# Recognition of an Alba protein by a helical minibinder

The starting design is an 86-residue minibinder that lays its second and third helices against the DNA/RNA-binding protein Alba from unclassified Methanomassiliicoccales.

Target: MFEGNVMFVGKKPIMSYVLTAVPKLEELGGLTVRARGMSISKAVDIALILQDRYVKECHIDAIDIRTEVLDGENGEKVKVSSIEIRLSSPVTTAK

Starting design: DEEDEEITVEEGNRIFEQLLERMRGLLDPKFQAYMRRRFPRLLRAFAEAEGGGSGDYTFTAAEFREFLRNFIDAMAEIWEEEQAQQ

Modelled complex:
């Protein structure tokens, strides 16, 4: 159901991702965090920091891990690990 | 070092407001309003997370500049996403 709000974790500082994610969780009710390879542990850190300290009502709804196949510089195929962490936050529905 | 800059959350909010005033006319007013609305909440959340809930956490100038850069980068990214969808 939730597809359009994906945050790809790269080389920016963790706090940049956290500060992007808080409004999305509070205002849109959800966010999917994606990362590959070395960034996977960073994605996990981001999700836990959000849940523990910034948006304490958010929930980790799903975690998907998989192998992705990418093209290397010489045309070779390279396999990498990837993670997708689906977060949701209760949005108060007006009565 | 021997310089001992201590920036409180209240001073940080004032510094941010001064920055926005200097940039008046350079940024979309809606983007400035978006940042102004979120900065105090996020600065206090950061201070509470780093200070363990203490009310007296202070920033060095370097720490505050790093937070400010991360905050502006985050808000700009959200803003650009919204513009691309409109």
């Amino acid at each position: 159901m939730f597809e359009g709000n994906v945050m790809f974790v790269g080389k920016k500082p963790i706090m940049s991702y956290v500060l992007t994610a808080v409004p999305k969780l509070e205002e849109l009710g959800g966010l999917t965090v994606r990362a590959r390879g070395m960034s996977i542990s960073k994605a996990v850190d981001i999700a836990l920091i959000l849940q523990d300290r910034y948006v304490k009502e958010c929930h980790i709804d799903a975690i998907d891990i998989r192998t992705e196949v990418l093209d290397g510089e010489n045309g070779e195929k390279v396999k990498v690990s990837s993670i997708e962490i689906r977060l949701s936050s209760p949005v108060t529905t007006a009565k | 070092d021997e310089e001992d800059e201590e920036i409180t959350v209240e001073e940080g909010n004032r510094i941010f407001e001064q920055l926005l005033e200097r940039m008046r006319g350079l940024l979309d007013p809606k983007f400035q309003a978006y940042m102004r609305r979120r900065f105090p909440r996020l600065l206090r959340a950061f201070a509470e997370a780093e200070g363990g809930g203490s009310g007296d956490y202070t920033f060095t100038a370097a720490e505050f500049r790093e937070f400010l850069r991360n905050f502006i980068d985050a808000m700009a990214e959200i803003w650009e996403e919204e513009q691309a969808q409109q």

At the centre, binder Leu42, Phe46, Phe67, Ala74 and Ile78 cover a largely nonpolar helical surface formed by target Met15, Leu19, Thr20, Val22 and Pro23. Around it, binder Arg38, Arg41, Glu77 and Glu81 pair with target Glu27, Glu26, Lys12 and Lys24, respectively. Binder Ala45 and Ala49 rest against target Tyr54.

All structures and effects here come from computation, not experiment. Each step edits the parent, the best binder so far, which changes only when a variant surpasses it.

## Phenylalanine 46 to leucine, phenylalanine 67 to isoleucine, phenylalanine 71 to leucine, glutamate 77 to glutamine

Incorporating these edits is predicted to reduce affinity sharply, leaving no reliable pose. The parent's rings lie at target Met15 and Leu19, and its glutamate pairs with target Lys12. Smaller side chains and a lost charge may both contribute.

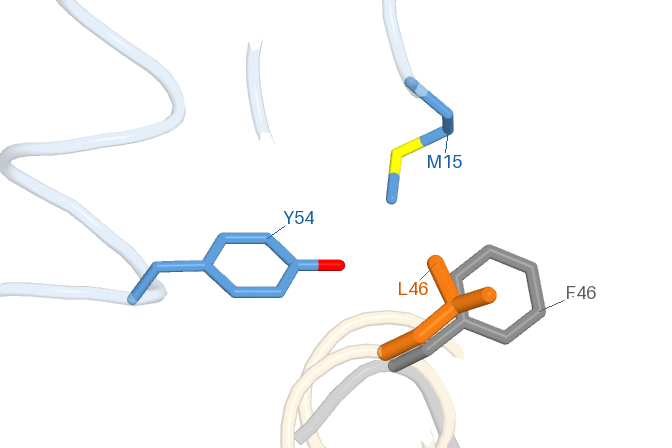
Phenylalanine 46 to leucine, overlaid on the parent's pose near target Met15 and Tyr54, with the old side chain gray, the new orange and target residues blue. The close-ups each come from a single predicted structure, whose polar contacts are dashed; only those that persist from model to model count as bonds in the text.

## Alanine 45 to leucine, asparagine 70 to leucine

Against the parent, this variant is predicted to bind tighter. Binder Leu45 offers target Tyr54 more hydrocarbon than alanine did. Binder Leu70 keeps asparagine's contact with target Met15 but leaves Ser16, while binder Ala49 stops packing against target Arg53. Better nonpolar coverage at either edited site may explain the gain. Both leucines carry forward.

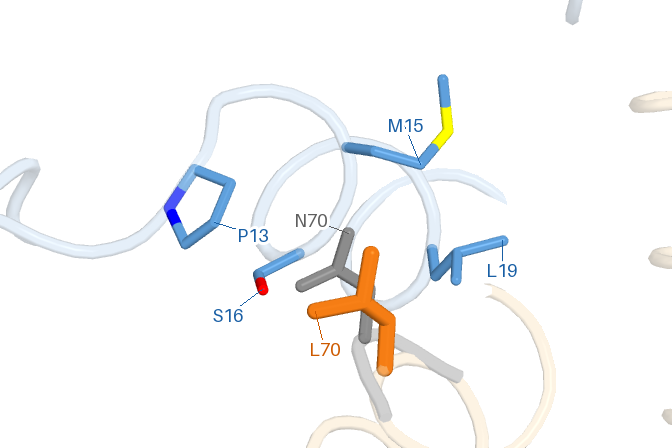
Asparagine 70 to leucine, beside target Met15, Ser16 and Leu19.

## Phenylalanine 67 to methionine, glutamate 77 to glutamine

The predicted binding verdict is much worse. Binder Met67 only grazes target Leu19, where the ring sat firmly, and the salt bridge to target Lys12 becomes a neutral hydrogen bond. Binder Leu42, Leu45 and Ile78 also lose contacts, suggesting a wider shift.

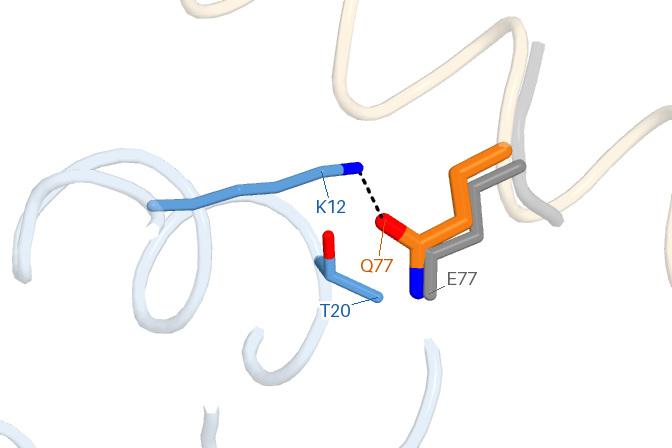
Glutamate 77 to glutamine, beside target Lys12 and Thr20.

## Glycine 25 to serine, leucine 42 to histidine, phenylalanine 46 to leucine, glutamine 83 to alanine

These edits are expected to reduce affinity. Binder His42 retains target Leu19 and Val22 and adds Pro23, but brings a polar ring to a nonpolar patch. Binder Leu46 merely brushes target Met15. These are likelier causes than positions 25 and 83, which make no lasting contact.

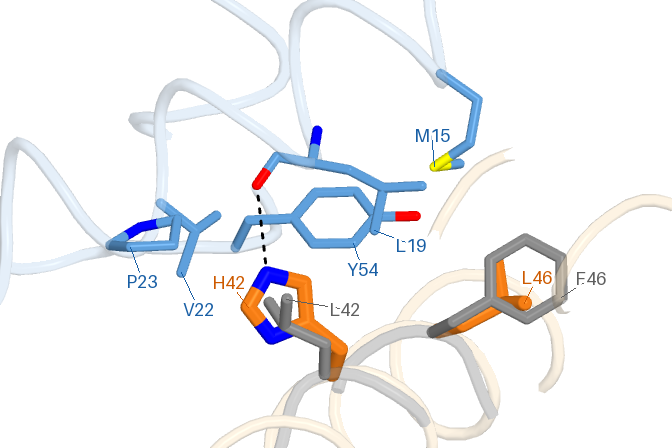
Leucine 42 to histidine and phenylalanine 46 to leucine, near target Met15, Leu19, Val22 and Pro23.

## Phenylalanine 46 to glutamine, isoleucine 78 to valine

Compared with the parent, this variant is modelled to bind far more weakly, with no dependable pose. A polar amide replaces the ring on target Met15, and the side chain over target Thr20 and Pro23 shortens. Losing the ring is chemically the more drastic change.

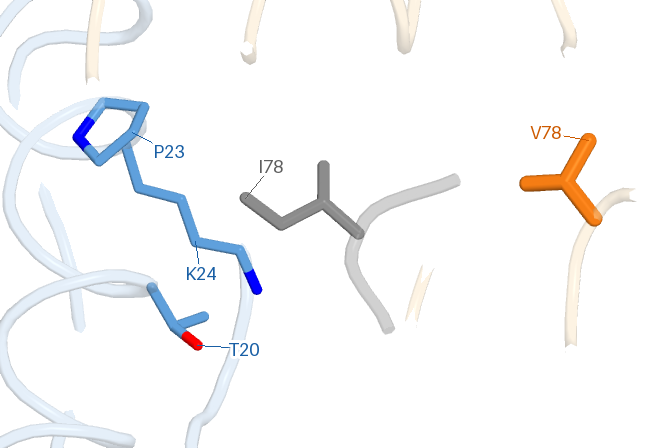
Isoleucine 78 to valine, overlaid on the parent's pose near target Thr20 and Pro23.

## Tyrosine 34 to serine, glutamate 82 to arginine

The computed verdict is improved binding. Neither position touches the target steadily before or after, although binder Ala49 regains its packing against target Arg53. The contacts do not readily explain the gain. Both edits enter the parent.

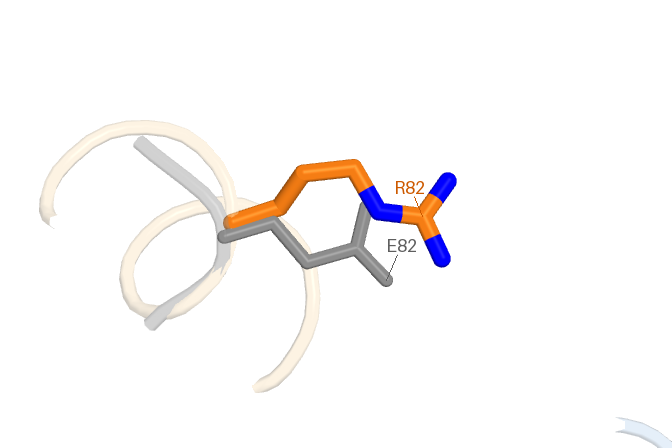
Glutamate 82 to arginine, with no target residue near enough to draw.

## Arginine 37 to lysine, arginine 41 to alanine, alanine 49 to valine, glutamate 81 to lysine

Incorporating these edits is predicted to cut affinity steeply, and the pose becomes uncertain. Binder Arg37 only skimmed target Glu27, but Arg41 and Glu81 supplied salt bridges to target Glu26 and Lys24. Both pairings are removed, and branched valine may crowd target Arg53 and Tyr54.

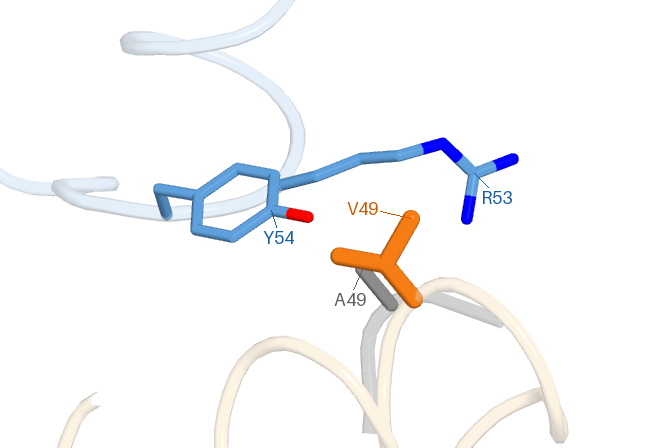
Alanine 49 to valine, overlaid on the parent's pose near target Arg53 and Tyr54.

## Arginine 41 to alanine, glutamate 81 to isoleucine

Beside the parent, this variant is expected to bind far more weakly. No trustworthy pose emerges. Nonpolar side chains cannot pair with target Glu26 and Lys24, suggesting that at least one of these bridges matters greatly.

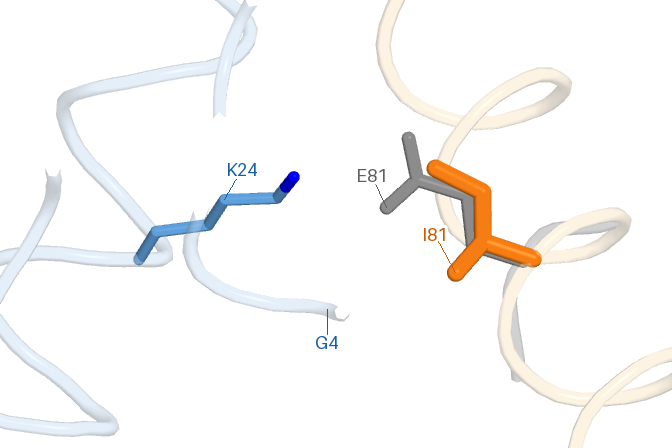
Glutamate 81 to isoleucine, overlaid on the parent's pose near target Gly4 and Lys24.

## Arginine 37 to aspartate, arginine 41 to tyrosine

Predicted binding worsens. Binder Tyr41 packs against and hydrogen-bonds to target Glu26, but lacks arginine's complementary charge. Binder Asp37 loses the faint contact with target Glu27. This acidic edge appears to prefer positive partners.

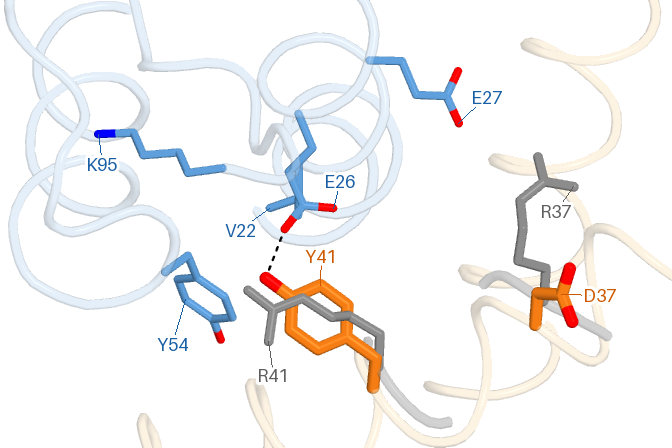
Arginine 41 to tyrosine and arginine 37 to aspartate, near target Glu26, Glu27 and Tyr54.

## Leucine 70 to histidine, glutamate 81 to arginine

These edits are predicted to lower affinity greatly, with no settled pose. Histidine replaces a nonpolar partner of target Met15, while arginine may repel target Lys24, which glutamate attracted.

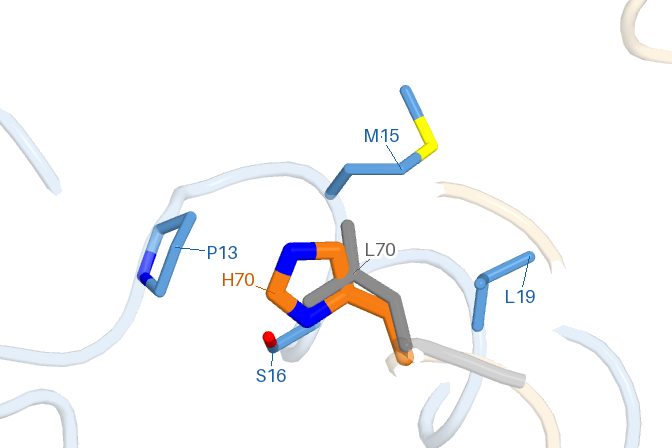
Leucine 70 to histidine, overlaid on the parent's pose near target Met15 and Ser16.

## Alanine 74 to glutamine, glutamate 81 to aspartate

Relative to the parent, modelled binding is far weaker and the placement unreliable. Binder Ala74 fits against target Leu19 and Thr20, where glutamine may lack room. Aspartate preserves the charge but may fall short of target Lys24.

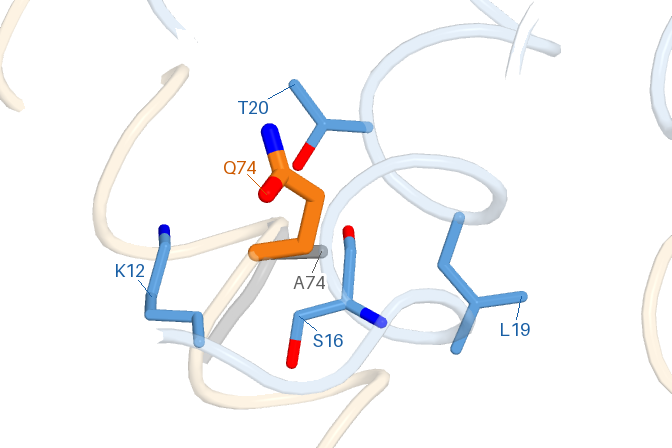
Alanine 74 to glutamine, overlaid on the parent's pose near target Leu19 and Thr20.

## Isoleucine 78 to serine, glutamate 81 to leucine

The computed verdict is much poorer binding. Small, polar Ser78 on the binder keeps target Pro23 but loses Thr20. Binder Leu81 trades the bridge to target Lys24 for packing against Phe2, apparently insufficient compensation.

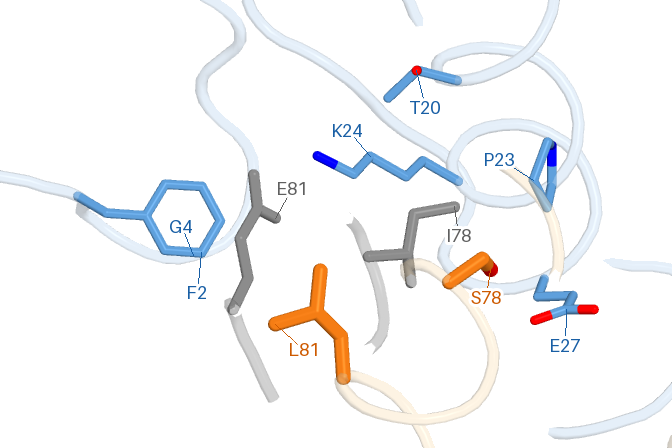
Isoleucine 78 to serine and glutamate 81 to leucine, near target Phe2, Thr20, Pro23 and Lys24.

## Leucine 45 to proline, glutamine 85 to serine

Incorporating this pair is expected to reduce affinity severely. Binder Pro45 still meets target Tyr54, but proline breaks helical hydrogen bonding and probably distorts the second helix. Binder Ala49 stops packing on target Tyr54, and binder Leu70 on target Met15. Position 85 stays clear of the target.

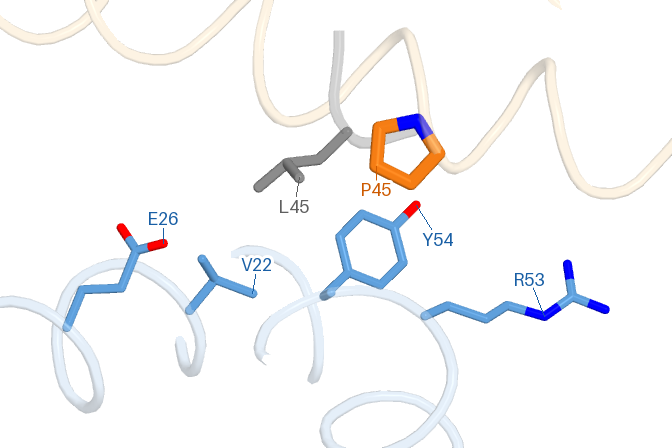
Leucine 45 to proline, beside target Arg53 and Tyr54.

## Arginine 37 to serine, leucine 45 to methionine, glutamate 50 to proline, leucine 70 to tyrosine

Against the parent, predicted binding is far weaker, without a credible pose. The leucines on target Tyr54 and Met15 are replaced, as is the arginine near target Glu27. Position 50 had no steady contact, but proline may disturb its helix. No single cause can be isolated.

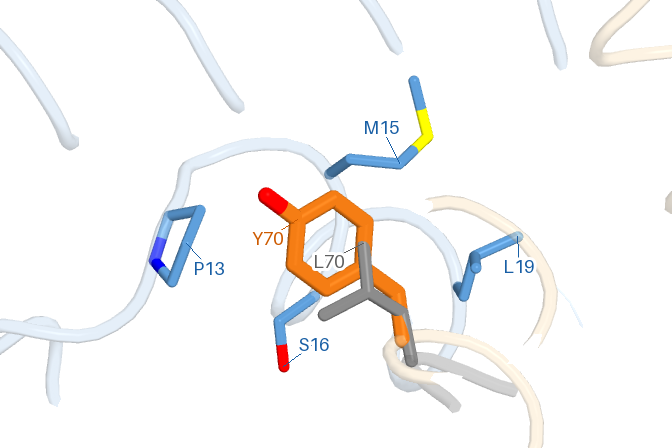
Leucine 70 to tyrosine, beside target Pro13, Met15 and Ser16.

## Alanine 49 to aspartate, isoleucine 78 to glutamine

Binding is predicted to be much worse. Binder Asp49 forms a salt bridge with target Arg53 and a hydrogen bond with Tyr54. Binder Gln78 leaves target Thr20 for Lys24 and Glu27, and binder Glu77 loses target Lys12. The new polar bonds may not repay the cost of shedding water and disturbing nonpolar packing.

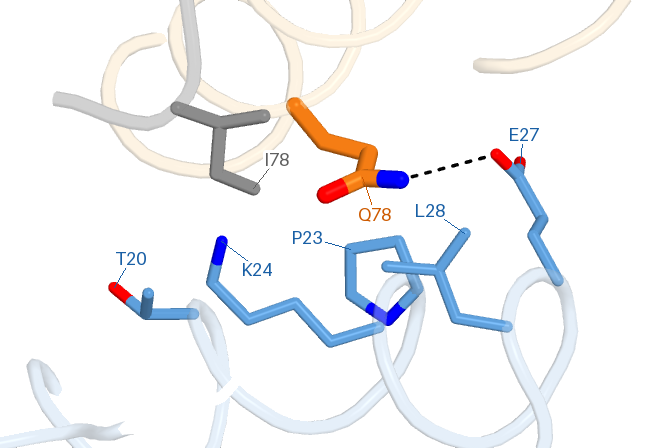
Isoleucine 78 to glutamine, near target Thr20, Pro23, Lys24 and Glu27.

## Glutamine 18 to glutamate, leucine 70 to phenylalanine

These edits are expected to leave affinity about the same. Binder Phe70 keeps target Met15 and also reaches Pro13, while position 18 remains off the interface. The site seems to tolerate a larger hydrophobe without rewarding it. The parent keeps Leu70.

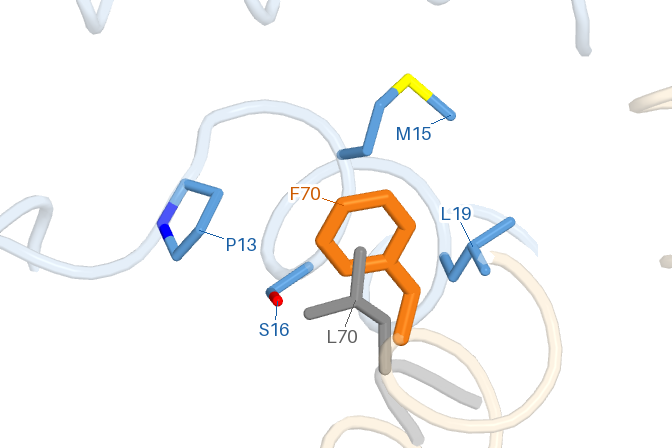
Leucine 70 to phenylalanine, beside target Pro13 and Met15.

## Isoleucine 15 to leucine, phenylalanine 31 to alanine, leucine 43 to phenylalanine, glutamine 85 to arginine

Compared with the parent, this variant is computed to bind far more weakly. None of these positions held the target, and binder Arg85 only brushes target Asn5. The contacts offer no explanation, though resizing nonpolar residues could upset the binder's own fold.

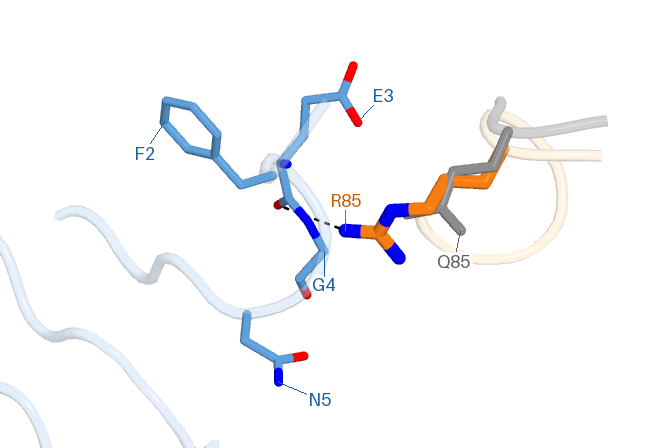
Glutamine 85 to arginine, near target Phe2, Glu3, Gly4 and Asn5.

## Serine 34 to tyrosine, phenylalanine 46 to tyrosine, alanine 49 to glutamine, isoleucine 78 to valine

The predicted verdict is improved binding. Restored binder Tyr34 now packs against and hydrogen-bonds to target Glu27, while binder Tyr46 keeps a ring on target Met15. Binder Gln49 packs along target Arg53 and Tyr54, exchanging a backbone hydrogen bond to the former for a hydrogen bond to the latter. Binder Val78 retains target Thr20 and Pro23.

Binder Arg38 gains target Glu26, and binder Arg41 and Leu42 engage target Tyr54, although binder Leu70 leaves target Met15. Added polar bonds around largely preserved packing may explain the gain. All four edits are kept.

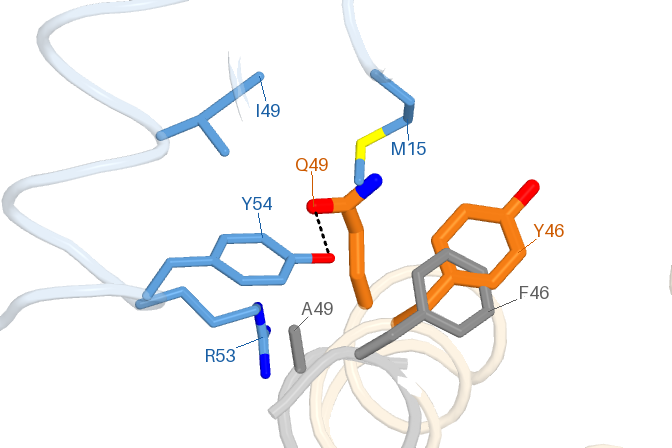
Alanine 49 to glutamine and phenylalanine 46 to tyrosine, near target Met15, Arg53 and Tyr54.

## The resulting design and what the target favors

This last variant is the best overall, with a confidently modelled interface and far better predicted binding than the start. It carries Leu45, Tyr46, Gln49, Leu70, Val78 and Arg82.

Final design: DEEDEEITVEEGNRIFEQLLERMRGLLDPKFQAYMRRRFPRLLRLYAEQEGGGSGDYTFTAAEFREFLRLFIDAMAEVWEERQAQQ

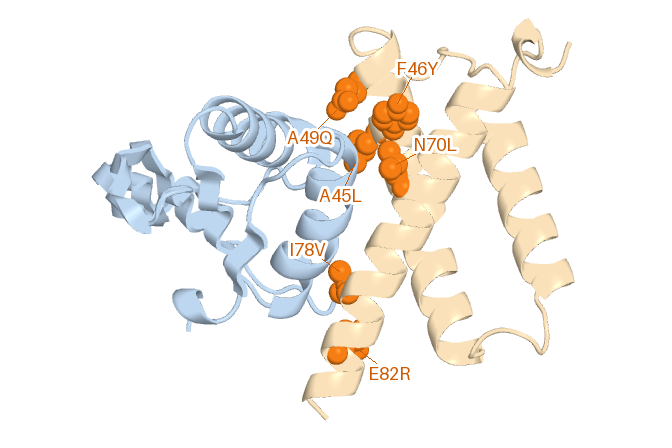
The final complex, with the target pale blue, the binder pale orange and side chains differing from the start as orange spheres.

Since edits always came in groups, individual preferences are inferences. The predictions favor a nonpolar centre: aromatic rings at binder 46 and 67 for target Met15 and Leu19, leucine at 42, small alanine at 74, and valine or isoleucine at 78 over target Thr20 and Pro23. Binder 70 accepts leucine or phenylalanine, while Leu45 and Gln49 suit target Arg53 and Tyr54.

At the rim, they favor complementary charges. In the final model, binder Arg38, Arg41 and Arg82 meet the target's acidic Glu26 and Glu27 patch, and binder Glu48, Glu77 and Glu81 pair with target Arg53, Lys12 and Lys24. Every variant replacing Arg41, Glu77 or Glu81 fares worse. The predictions also argue against helical prolines, polar replacements at 42 or 78, and loss of the central aromatic rings.